Reading a minibinder's interface with lactoylglutathione lyase

The target is a bacterial lactoylglutathione lyase, an enzyme that helps detoxify methylglyoxal. The site spans several strands and nearby loops.

Target sequence: MARRRTPGRPAPGRRGTKAPCRPQGSIAHRPRQDDEDPMEYLHTMVRVTDLDASLDFYCNKLGMTEIRRRDSENGRFTLVFLAADEDADTARTTQAPLLELTHNWDPEPYTGGRNFGHLAFRVDDIYATCQKLMDGGVTINRPPRDGYMAFVRSPDGISIELLQKDGAQEPREPWASMANTGSW

Starting binder, a helical 92-residue minibinder: LVKQSEVAKMEFEDLEELKRFVRKAAREYFEAGNSEQAGDILFAAIHVYAKKVGLPESTLEEVHHIALFLEEGDPEAIEEALEVAREARDAQ

The predicted pose of the binder on its target:
């Protein structure tokens, strides 16, 4: 079994050398230091071939909320910005954090390659989430045998990691006996 | 072979008891060709220990990702996961 197929830890980068997030919101009472270059994460964009199928997956099955969308007649695309439910109020106010879906109106196939990892979401009940996904026809690529983590894929093959809030639930059938299917 | 549901109900008195159990139980599954179950046992045992001693959730996430290496056939993941648990215990 090749090790490169294992789900990745968050990609290595220089984020580990940056100080823990300082509340930049408090800067209104303290002047910014000249040598600081703060940044804010806004969104990740993925392309989708079938916008309705993707919205059904991300919103109806997975539970995200649409924050805004924009059509471009000249560019011939639609952008849809989604937030996890727990982030929706923040996203409406600050426009972050978001998942951006880009639907180009002219059809084209997409491939993921080996480099892209996954999007990760913390969920209240991993069994209920996986059941809803499965009832909607989604393959559970790595089932939550441990009551803690699962992997599925979007209609366009984007890897989605689900993590159970507040530690693992007790193992429960049929999940505890379910074998892995495919890749994630 | 011990079942994951049975492991979820166990208690480990200390880290050394956890290590002895995991090394035996996860390796038994792995050597029998059941690497998915070996990963399940590895995570289940460390999760029980982590709940008892109050290890942070980030430790559980890291251990689970390491257990996926065992699930994919890398037995070195057993010691890697146990070392993560030890480091987290010692950081308290």
């Amino acid at each position: 079994m090749a090790r490169r197929r294992t789900p990745g830890r968050p990609a290595p980068g220089r984020r580990g050398t940056k100080a823990p997030c300082r509340p930049q919101g408090s800067i209104a009472h303290r002047p910014r230091q000249d040598d600081e270059d703060p940044m804010e994460y806004l969104h990740t964009m993925v392309r989708v071939t079938d916008l309705d199928a993707s919205l059904d997956f991300y919103c109806n099955k997975l539970g995200m909320t649409e924050i805004r969308r924009r059509d471009s007649e000249n560019g011939r695309f639609t952008l849809v910005f989604l937030a996890a439910d727990e982030d929706a109020d923040t996203a409406r106010t600050t426009q972050a954090p978001l998942l951006e879906l880009t639907h180009n109106w002219d059809p084209e196939p997409y491939t993921g390659g080996r480099n892209f990892g996954h999007l990760a979401f913390r969920v209240d009940d991993i069994y209920a989430t996986c059941q809803k996904l499965m009832d909607g026809g989604v393959t559970i690529n790595r089932p939550p045998r441990d009551g803690y983590m699962a992997f599925v894929r979007s209609p366009d093959g984007i890897s989605i990691e689900l993590l159970q809030k507040d530690g693992a639930q007790e193992p429960r059938e049929p999940w505890a006996s379910m074998a892995n299917t495919g890749s994630w | 072979l011990v079942k994951q549901s049975e492991v979820a109900k166990m208690e480990f008195e200390d880290l050394e008891e956890l290590k002895r159990f995991v090394r035996k139980a996860a390796r038994e599954y792995f050597e029998a060709g059941n690497s998915e179950q070996a990963g399940d046992i590895l995570f289940a045992a460390i999760h029980v220990y982590a709940k008892k001693v109050g290890l942070p959730e980030s430790t559980l996430e890291e251990v689970h990702h390491i257990a996926l290496f065992l699930e994919e056939g890398d037995p070195e993941a057993i010691e890697e996961a146990l070392e993560v648990a030890r480091e987290a215990r010692d950081a308290q």

Initially, binder helices 3 and 4 lie against target Arg142, Arg145, Asp146, Tyr148 and Met149, while helix 1 reaches target Pro171. All structures and binding changes here are computed predictions, not observations. Each step mutates the running best, beginning with the starting binder.

Q: Binder Leu60, in helix 4, grazes target Tyr148 and Gly167. Does p.Leu60Lys improve binding?

A: No, predicted binding is worse, and no reliable pose emerges. Lysine may put a charge where the binder needs nonpolar packing.

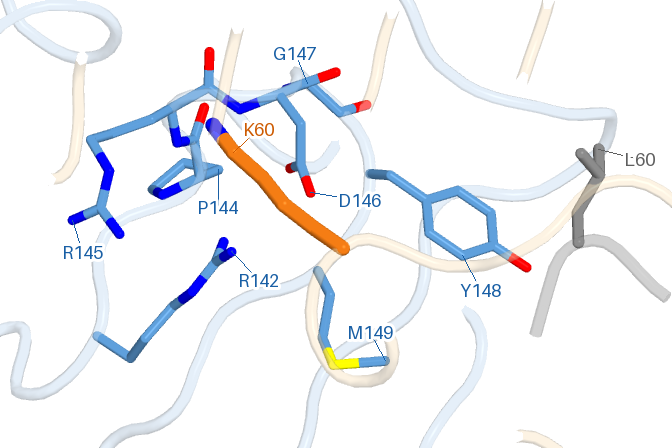
p.Leu60Lys overlaid on the earlier pose near target Asp146 and Tyr148, with the old side chain gray, the new orange and target residues blue. Only one of the repeated predictions is pictured each time, with dashes for its possible hydrogen bonds; the discussion ignores those that don't recur across predictions.

Q: In binder helix 4, Leu68 rests on target Met149, while Glu71 forms salt bridges with target Arg142 and Arg145 and hydrogen-bonds to Asn180. Binder loop residue Asp74 has no lasting contact. Is binding preserved in p.Leu68Ser/p.Glu71Arg/p.Asp74Gln?

A: No, predicted binding falls, and the pose is uncertain. Charge reversal beside two arginines and lost hydrophobic packing are both plausible causes.

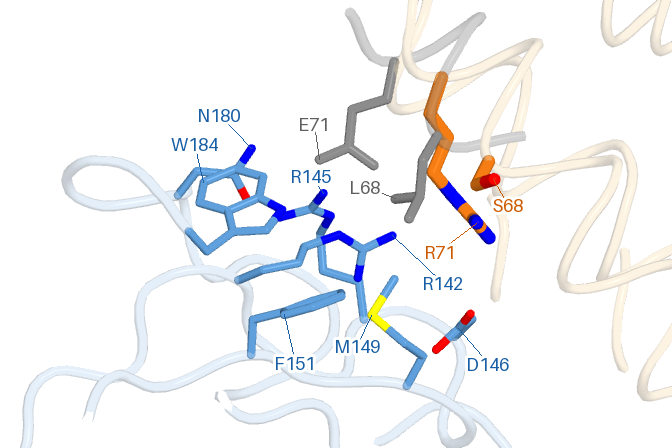
p.Leu68Ser/p.Glu71Arg near target Arg142, Arg145 and Met149.

Q: Binder Ala44, in helix 3, makes no consistent contact. With p.Ala44Tyr as the only difference, would binding stay the same?

A: No, it is predicted to rise greatly, and this becomes the running best. Tyrosine lies against target Ala168 and Pro171 and hydrogen-bonds to the Gln169 backbone, apparently reaching a loop that alanine is too short to engage.

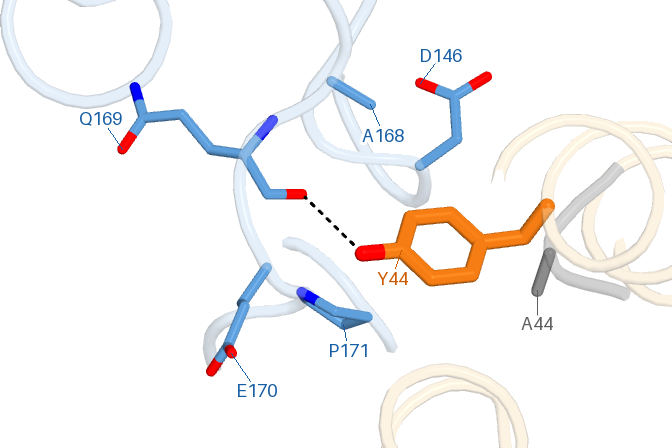
p.Ala44Tyr beside target Ala168, Gln169 and Pro171.

Q: In binder helix 4, His64 hydrogen-bonds to target Asp146 and contacts Tyr148 and Met149. Binder His65 brushes target Glu161, and binder Glu87, in helix 5, has no steady partner. How would p.His64Lys/p.His65Asn/p.Glu87Arg change the interaction?

A: It is expected to weaken. In a shifted pose, the lysine pairs with target Asp146 but approaches the positive Arg142, and the other new residues make no stable contact. Repulsion may contribute, though no mutation is isolated.

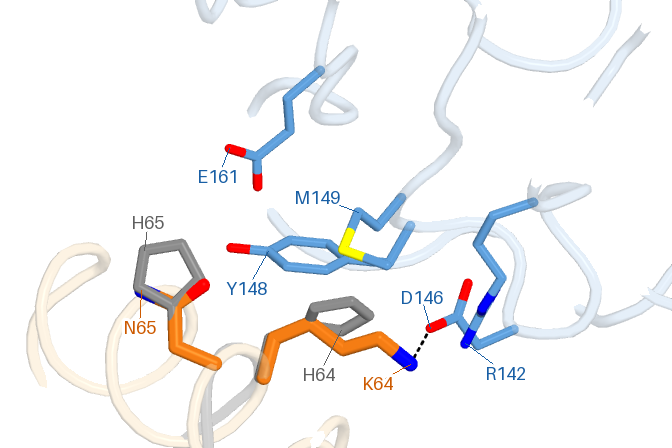
p.His64Lys/p.His65Asn near target Arg142, Asp146 and Glu161.

Q: Binder Ser5, in helix 1, skims target Pro171, and binder Glu57, in helix 4, sits near the similarly negative target Asp166. Is p.Ser5Thr/p.Glu57Trp likely to hurt?

A: No, it is predicted to help, and both mutations carry forward. The pose shifts, with threonine against target Pro171 and tryptophan against Tyr148, Gly167 and Ala168. Added packing or relief of repulsion could explain the gain.

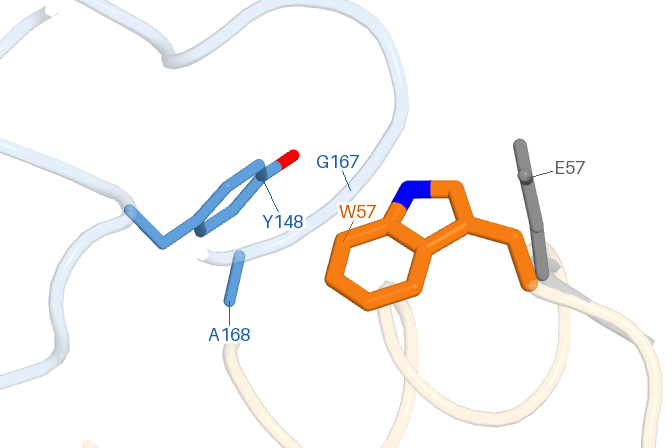
p.Glu57Trp beside target Tyr148, Gly167 and Ala168.

Q: Binder Phe69, in helix 4, leans on target Arg5. Does p.Phe69Leu make binding better?

A: No, modelled binding is far worse. Leucine holds no steady contact, and as the binder moves, its His64 loses the hydrogen bond to target Asp146. An aromatic face may suit the target's arginine-rich N-terminal stretch, although the ring's partner there varies between designs.

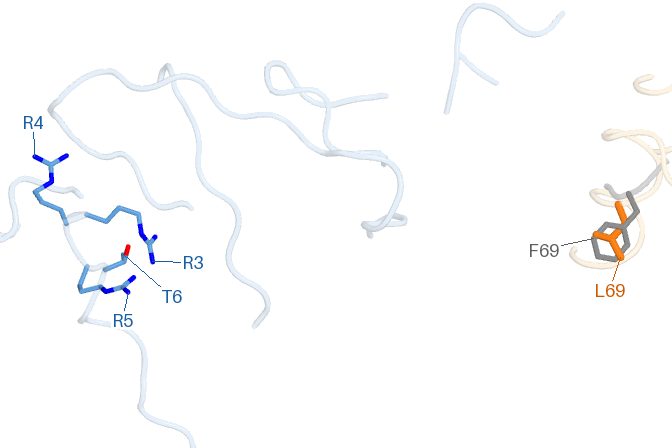
p.Phe69Leu near target Arg3, Arg4, Arg5 and Thr6.

Q: Binder Val84, in helix 5, has no regular target contact. Is binding preserved in p.Val84Gln?

A: No, predicted binding drops sharply, with no dependable pose. Contacts do not explain this; a polar side chain may disturb the binder's own fold.

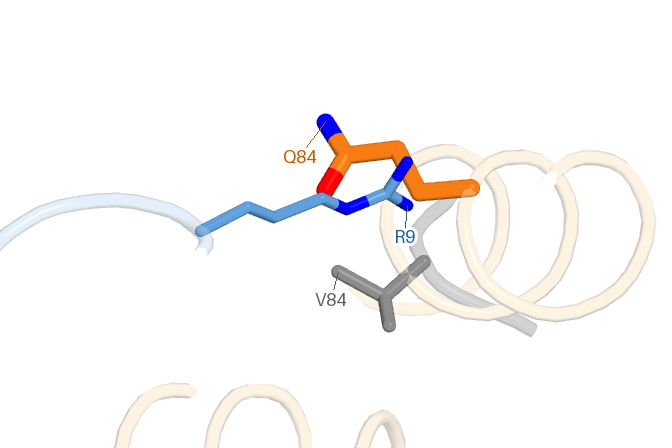
p.Val84Gln overlaid on the earlier pose, with target Arg9.

Q: Binder Phe43, in helix 3, rests against target Asp146 and Ala168, while binder Glu71 bridges target Arg142 and Arg145. Would p.Phe43Trp/p.Glu71Trp leave binding unchanged?

A: No, a large decrease is predicted, and the binder cannot be placed reliably. Removing the acid forfeits its salt bridges, and two bulky rings may crowd the interface.

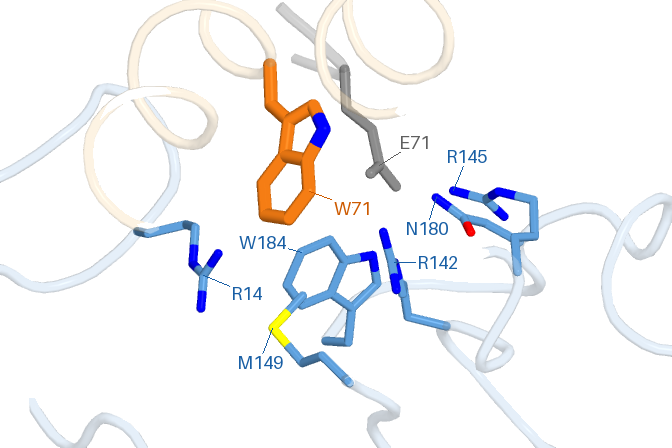
p.Glu71Trp near target Arg142, Arg145 and Trp184.

Q: Binder Glu61, in helix 4, lightly touches target Tyr148, while binder Glu62 and Glu87 lack steady contacts. How would p.Glu61Leu/p.Glu62Ser/p.Glu87Asp affect the interaction?

A: It is predicted to weaken greatly. Leucine only grazes target Tyr148 and Leu163, and the shifted binder loses the hydrogen bond from its His64 to target Asp146. The mutated residues' own contacts do not explain so large a loss.

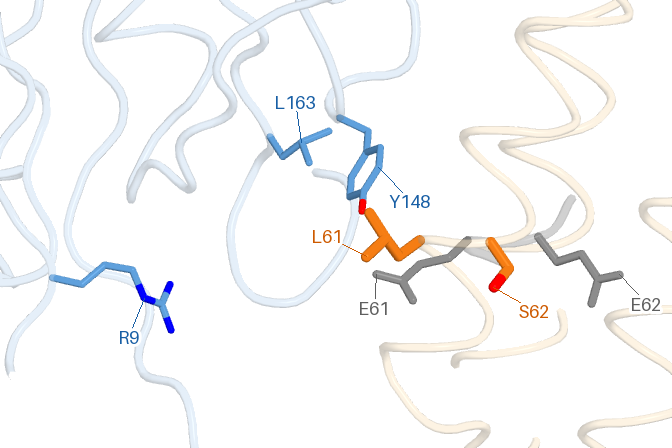
p.Glu61Leu/p.Glu62Ser with target Arg9, Tyr148 and Leu163.

Q: Binder Glu36, in helix 3, forms a salt bridge with target Arg145 and hydrogen bonds with Asn180. Is p.Glu36Asp likely to do harm?

A: Yes, predicted binding suffers badly. The pose shifts, and aspartate keeps only a hydrogen bond to target Asn180. It has the same charge but is one carbon shorter, so reach probably matters.

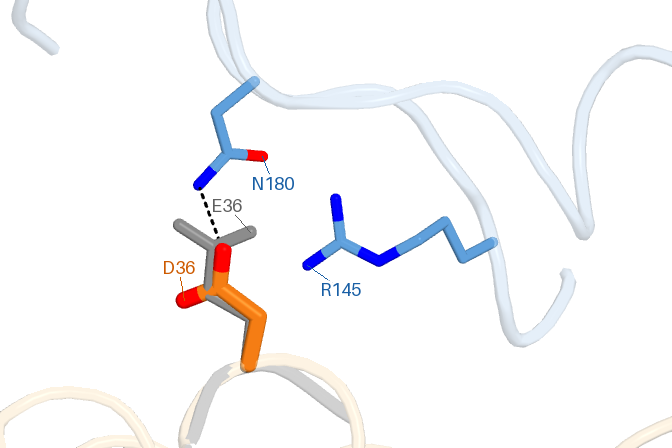
p.Glu36Asp beside target Arg145 and Asn180.

Q: Binder Val48, in helix 3, has no stable contact. Binder Trp57 covers target Tyr148, Gly167 and Ala168, and binder His64 hydrogen-bonds to target Asp146. Does p.Val48Gln/p.Trp57Glu/p.His64Ala improve binding?

A: Yes, computed binding rises, making this the running best. Glutamine finds no steady partner, the restored glutamate touches only lightly, and alanine still meets target Tyr148 and Met149. The pose shifts, bringing binder Phe43 onto target Tyr148 and binder Tyr44 and His47 to target Ala168. A smaller residue at binder position 64 may allow closer seating, but the credit belongs to the set.

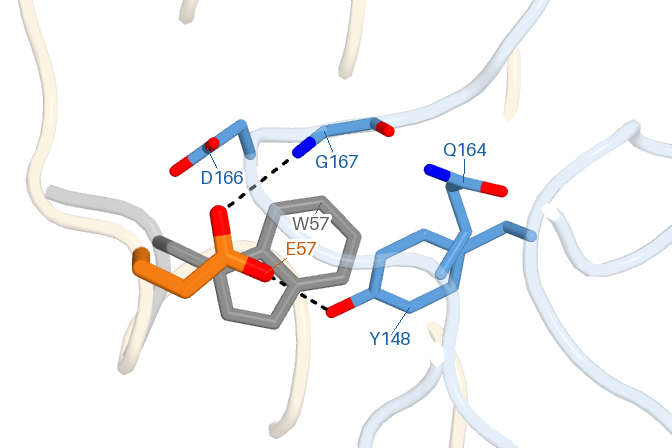
p.Trp57Glu near target Tyr148, Gln164, Asp166 and Gly167.

Q: Binder Glu36 holds target Arg145 and Asn180, binder Leu60 brushes target Tyr148 and Gly167, and binder Leu68 now nestles against target Arg142, Met149 and Phe151. Is binding preserved in p.Glu36Leu/p.Leu60Ala/p.Leu68Arg?

A: No, it is predicted to fall steeply, and no trustworthy pose results. Likely causes include the lost salt bridge and a positive charge placed beside target Arg142.

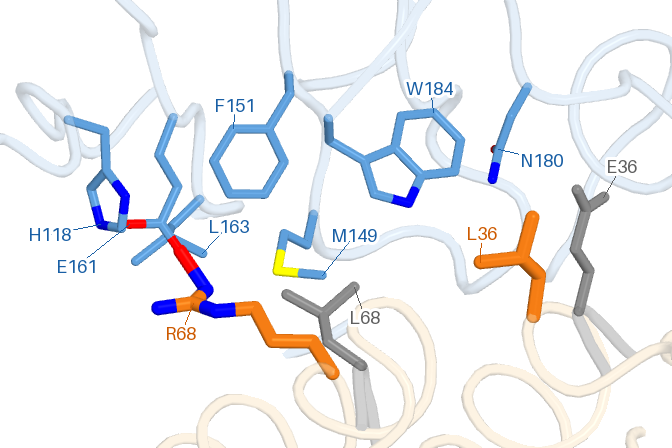
p.Glu36Leu/p.Leu68Arg with target Met149, Phe151 and Asn180.

Q: Binder Gln4, in helix 1, hydrogen-bonds to the target's Arg145 backbone and touches Pro171. Binder Glu61 now pairs with target Arg122. Would binding remain the same with p.Gln4Phe/p.Glu61Lys?

A: Yes, predicted binding is about the same, so the running best stays. In a shifted pose, phenylalanine meets target Asp146 and Pro171, while lysine loses the salt bridge but retains contacts with target Tyr148 and Leu163. Either the lost polar contacts matter little or new packing offsets them.

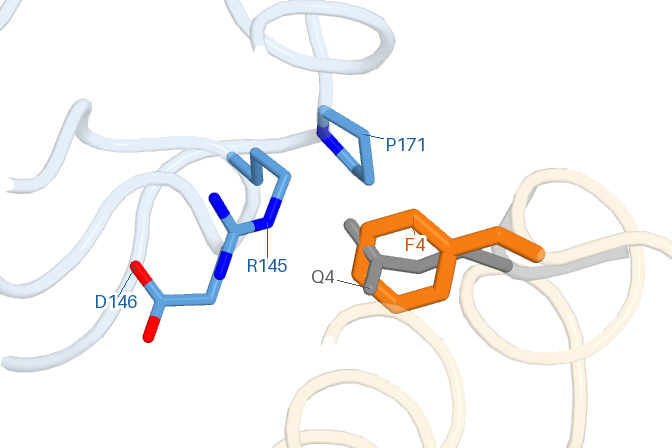
p.Gln4Phe near target Arg145, Asp146 and Pro171.

Q: Binder Glu71 still engages target Arg142, Arg145 and Asn180. How would p.Glu71Arg alone change the interaction?

A: It is expected to weaken severely. The binder shifts, and the arginine trades all three partners for target Trp184. This single mutation supports the inference that the target's arginine pair needs an acid opposite it.

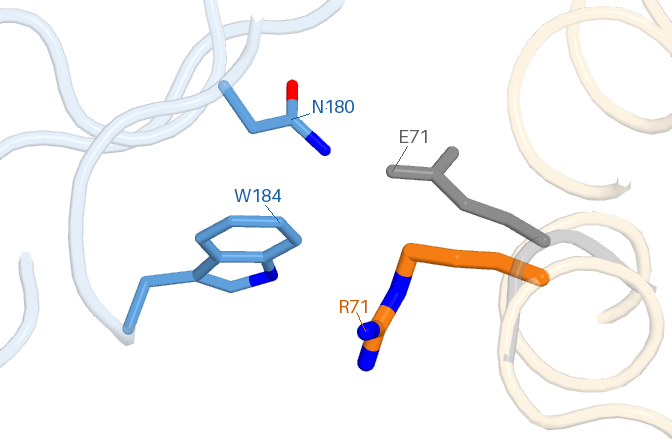
p.Glu71Arg with target Asn180 and Trp184.

Q: Binder Phe43 contacts target Asp146, Tyr148 and Ala168, while binder Glu72, in helix 4, just reaches target Trp184. Is p.Phe43Tyr/p.Glu72Met likely to hurt?

A: Yes, predicted binding is much weaker. Tyrosine keeps the ring's partners, methionine has no lasting contact, and the shifted binder loses the backbone hydrogen bond between its Glu61 and target Tyr148. The added hydroxyl may fit poorly, or the lost negative charge may matter.

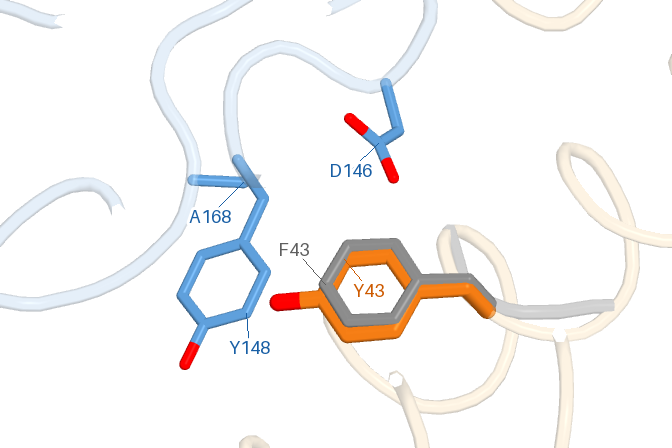
p.Phe43Tyr beside target Asp146, Tyr148 and Ala168.

Q: Binder Tyr44 lies against target Asp146, Ala168 and Pro171 and hydrogen-bonds to the Gln169 backbone. Does p.Tyr44Gln improve binding?

A: No, predicted binding stays about level, and tyrosine is kept. The pose shifts, and glutamine contacts only target Pro171. Since both residues reach that proline and alanine does not, length may matter more than aromaticity.

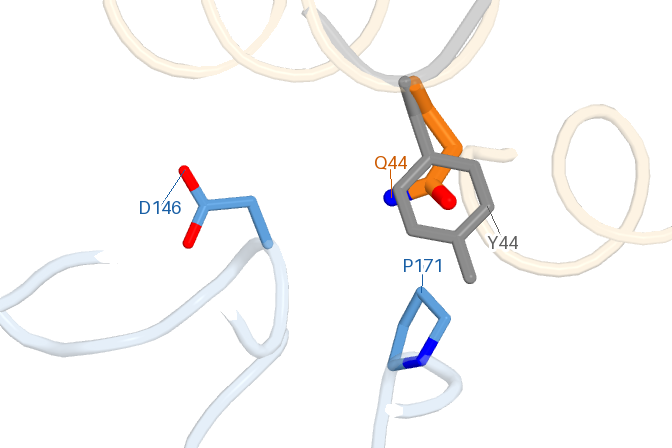
p.Tyr44Gln beside target Asp146 and Pro171.

The overall best design carries p.Ser5Thr/p.Ala44Tyr/p.Val48Gln/p.His64Ala. It has a confidently modelled interface and is predicted to bind far better than the start.

Final sequence: LVKQTEVAKMEFEDLEELKRFVRKAAREYFEAGNSEQAGDILFYAIHQYAKKVGLPESTLEEVAHIALFLEEGDPEAIEEALEVAREARDAQ

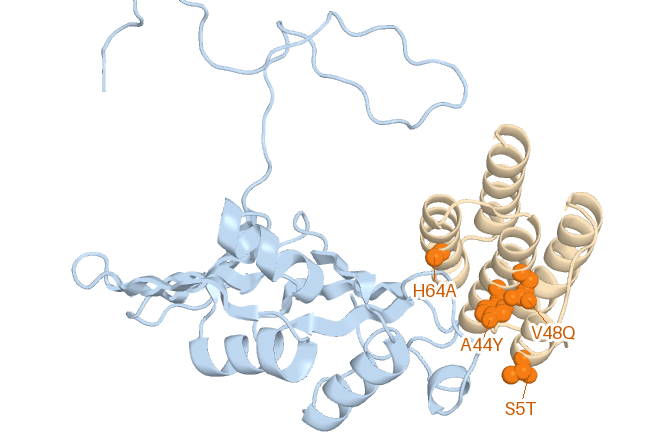
The final complex, with the target pale blue, the binder pale orange and side chains that differ from the start as orange spheres.

The predictions favor glutamates at binder positions 36 and 71, facing the patch formed by target Arg142, Arg145 and Asn180, and a side chain at binder position 44 long enough to reach target Pro171. They also favor keeping binder Phe69 and Val84, although neither holds a steady contact in the final interface. Binder Phe43, Ala64 and Leu68 supply nonpolar packing around target Tyr148 and Met149, though their support comes only from combined mutations. On the binder, the predictions argue against shortening Glu36, reversing the charge of Glu71, putting lysine at position 60 and, less certainly, placing positive charge at 64 or 68 near target Arg142.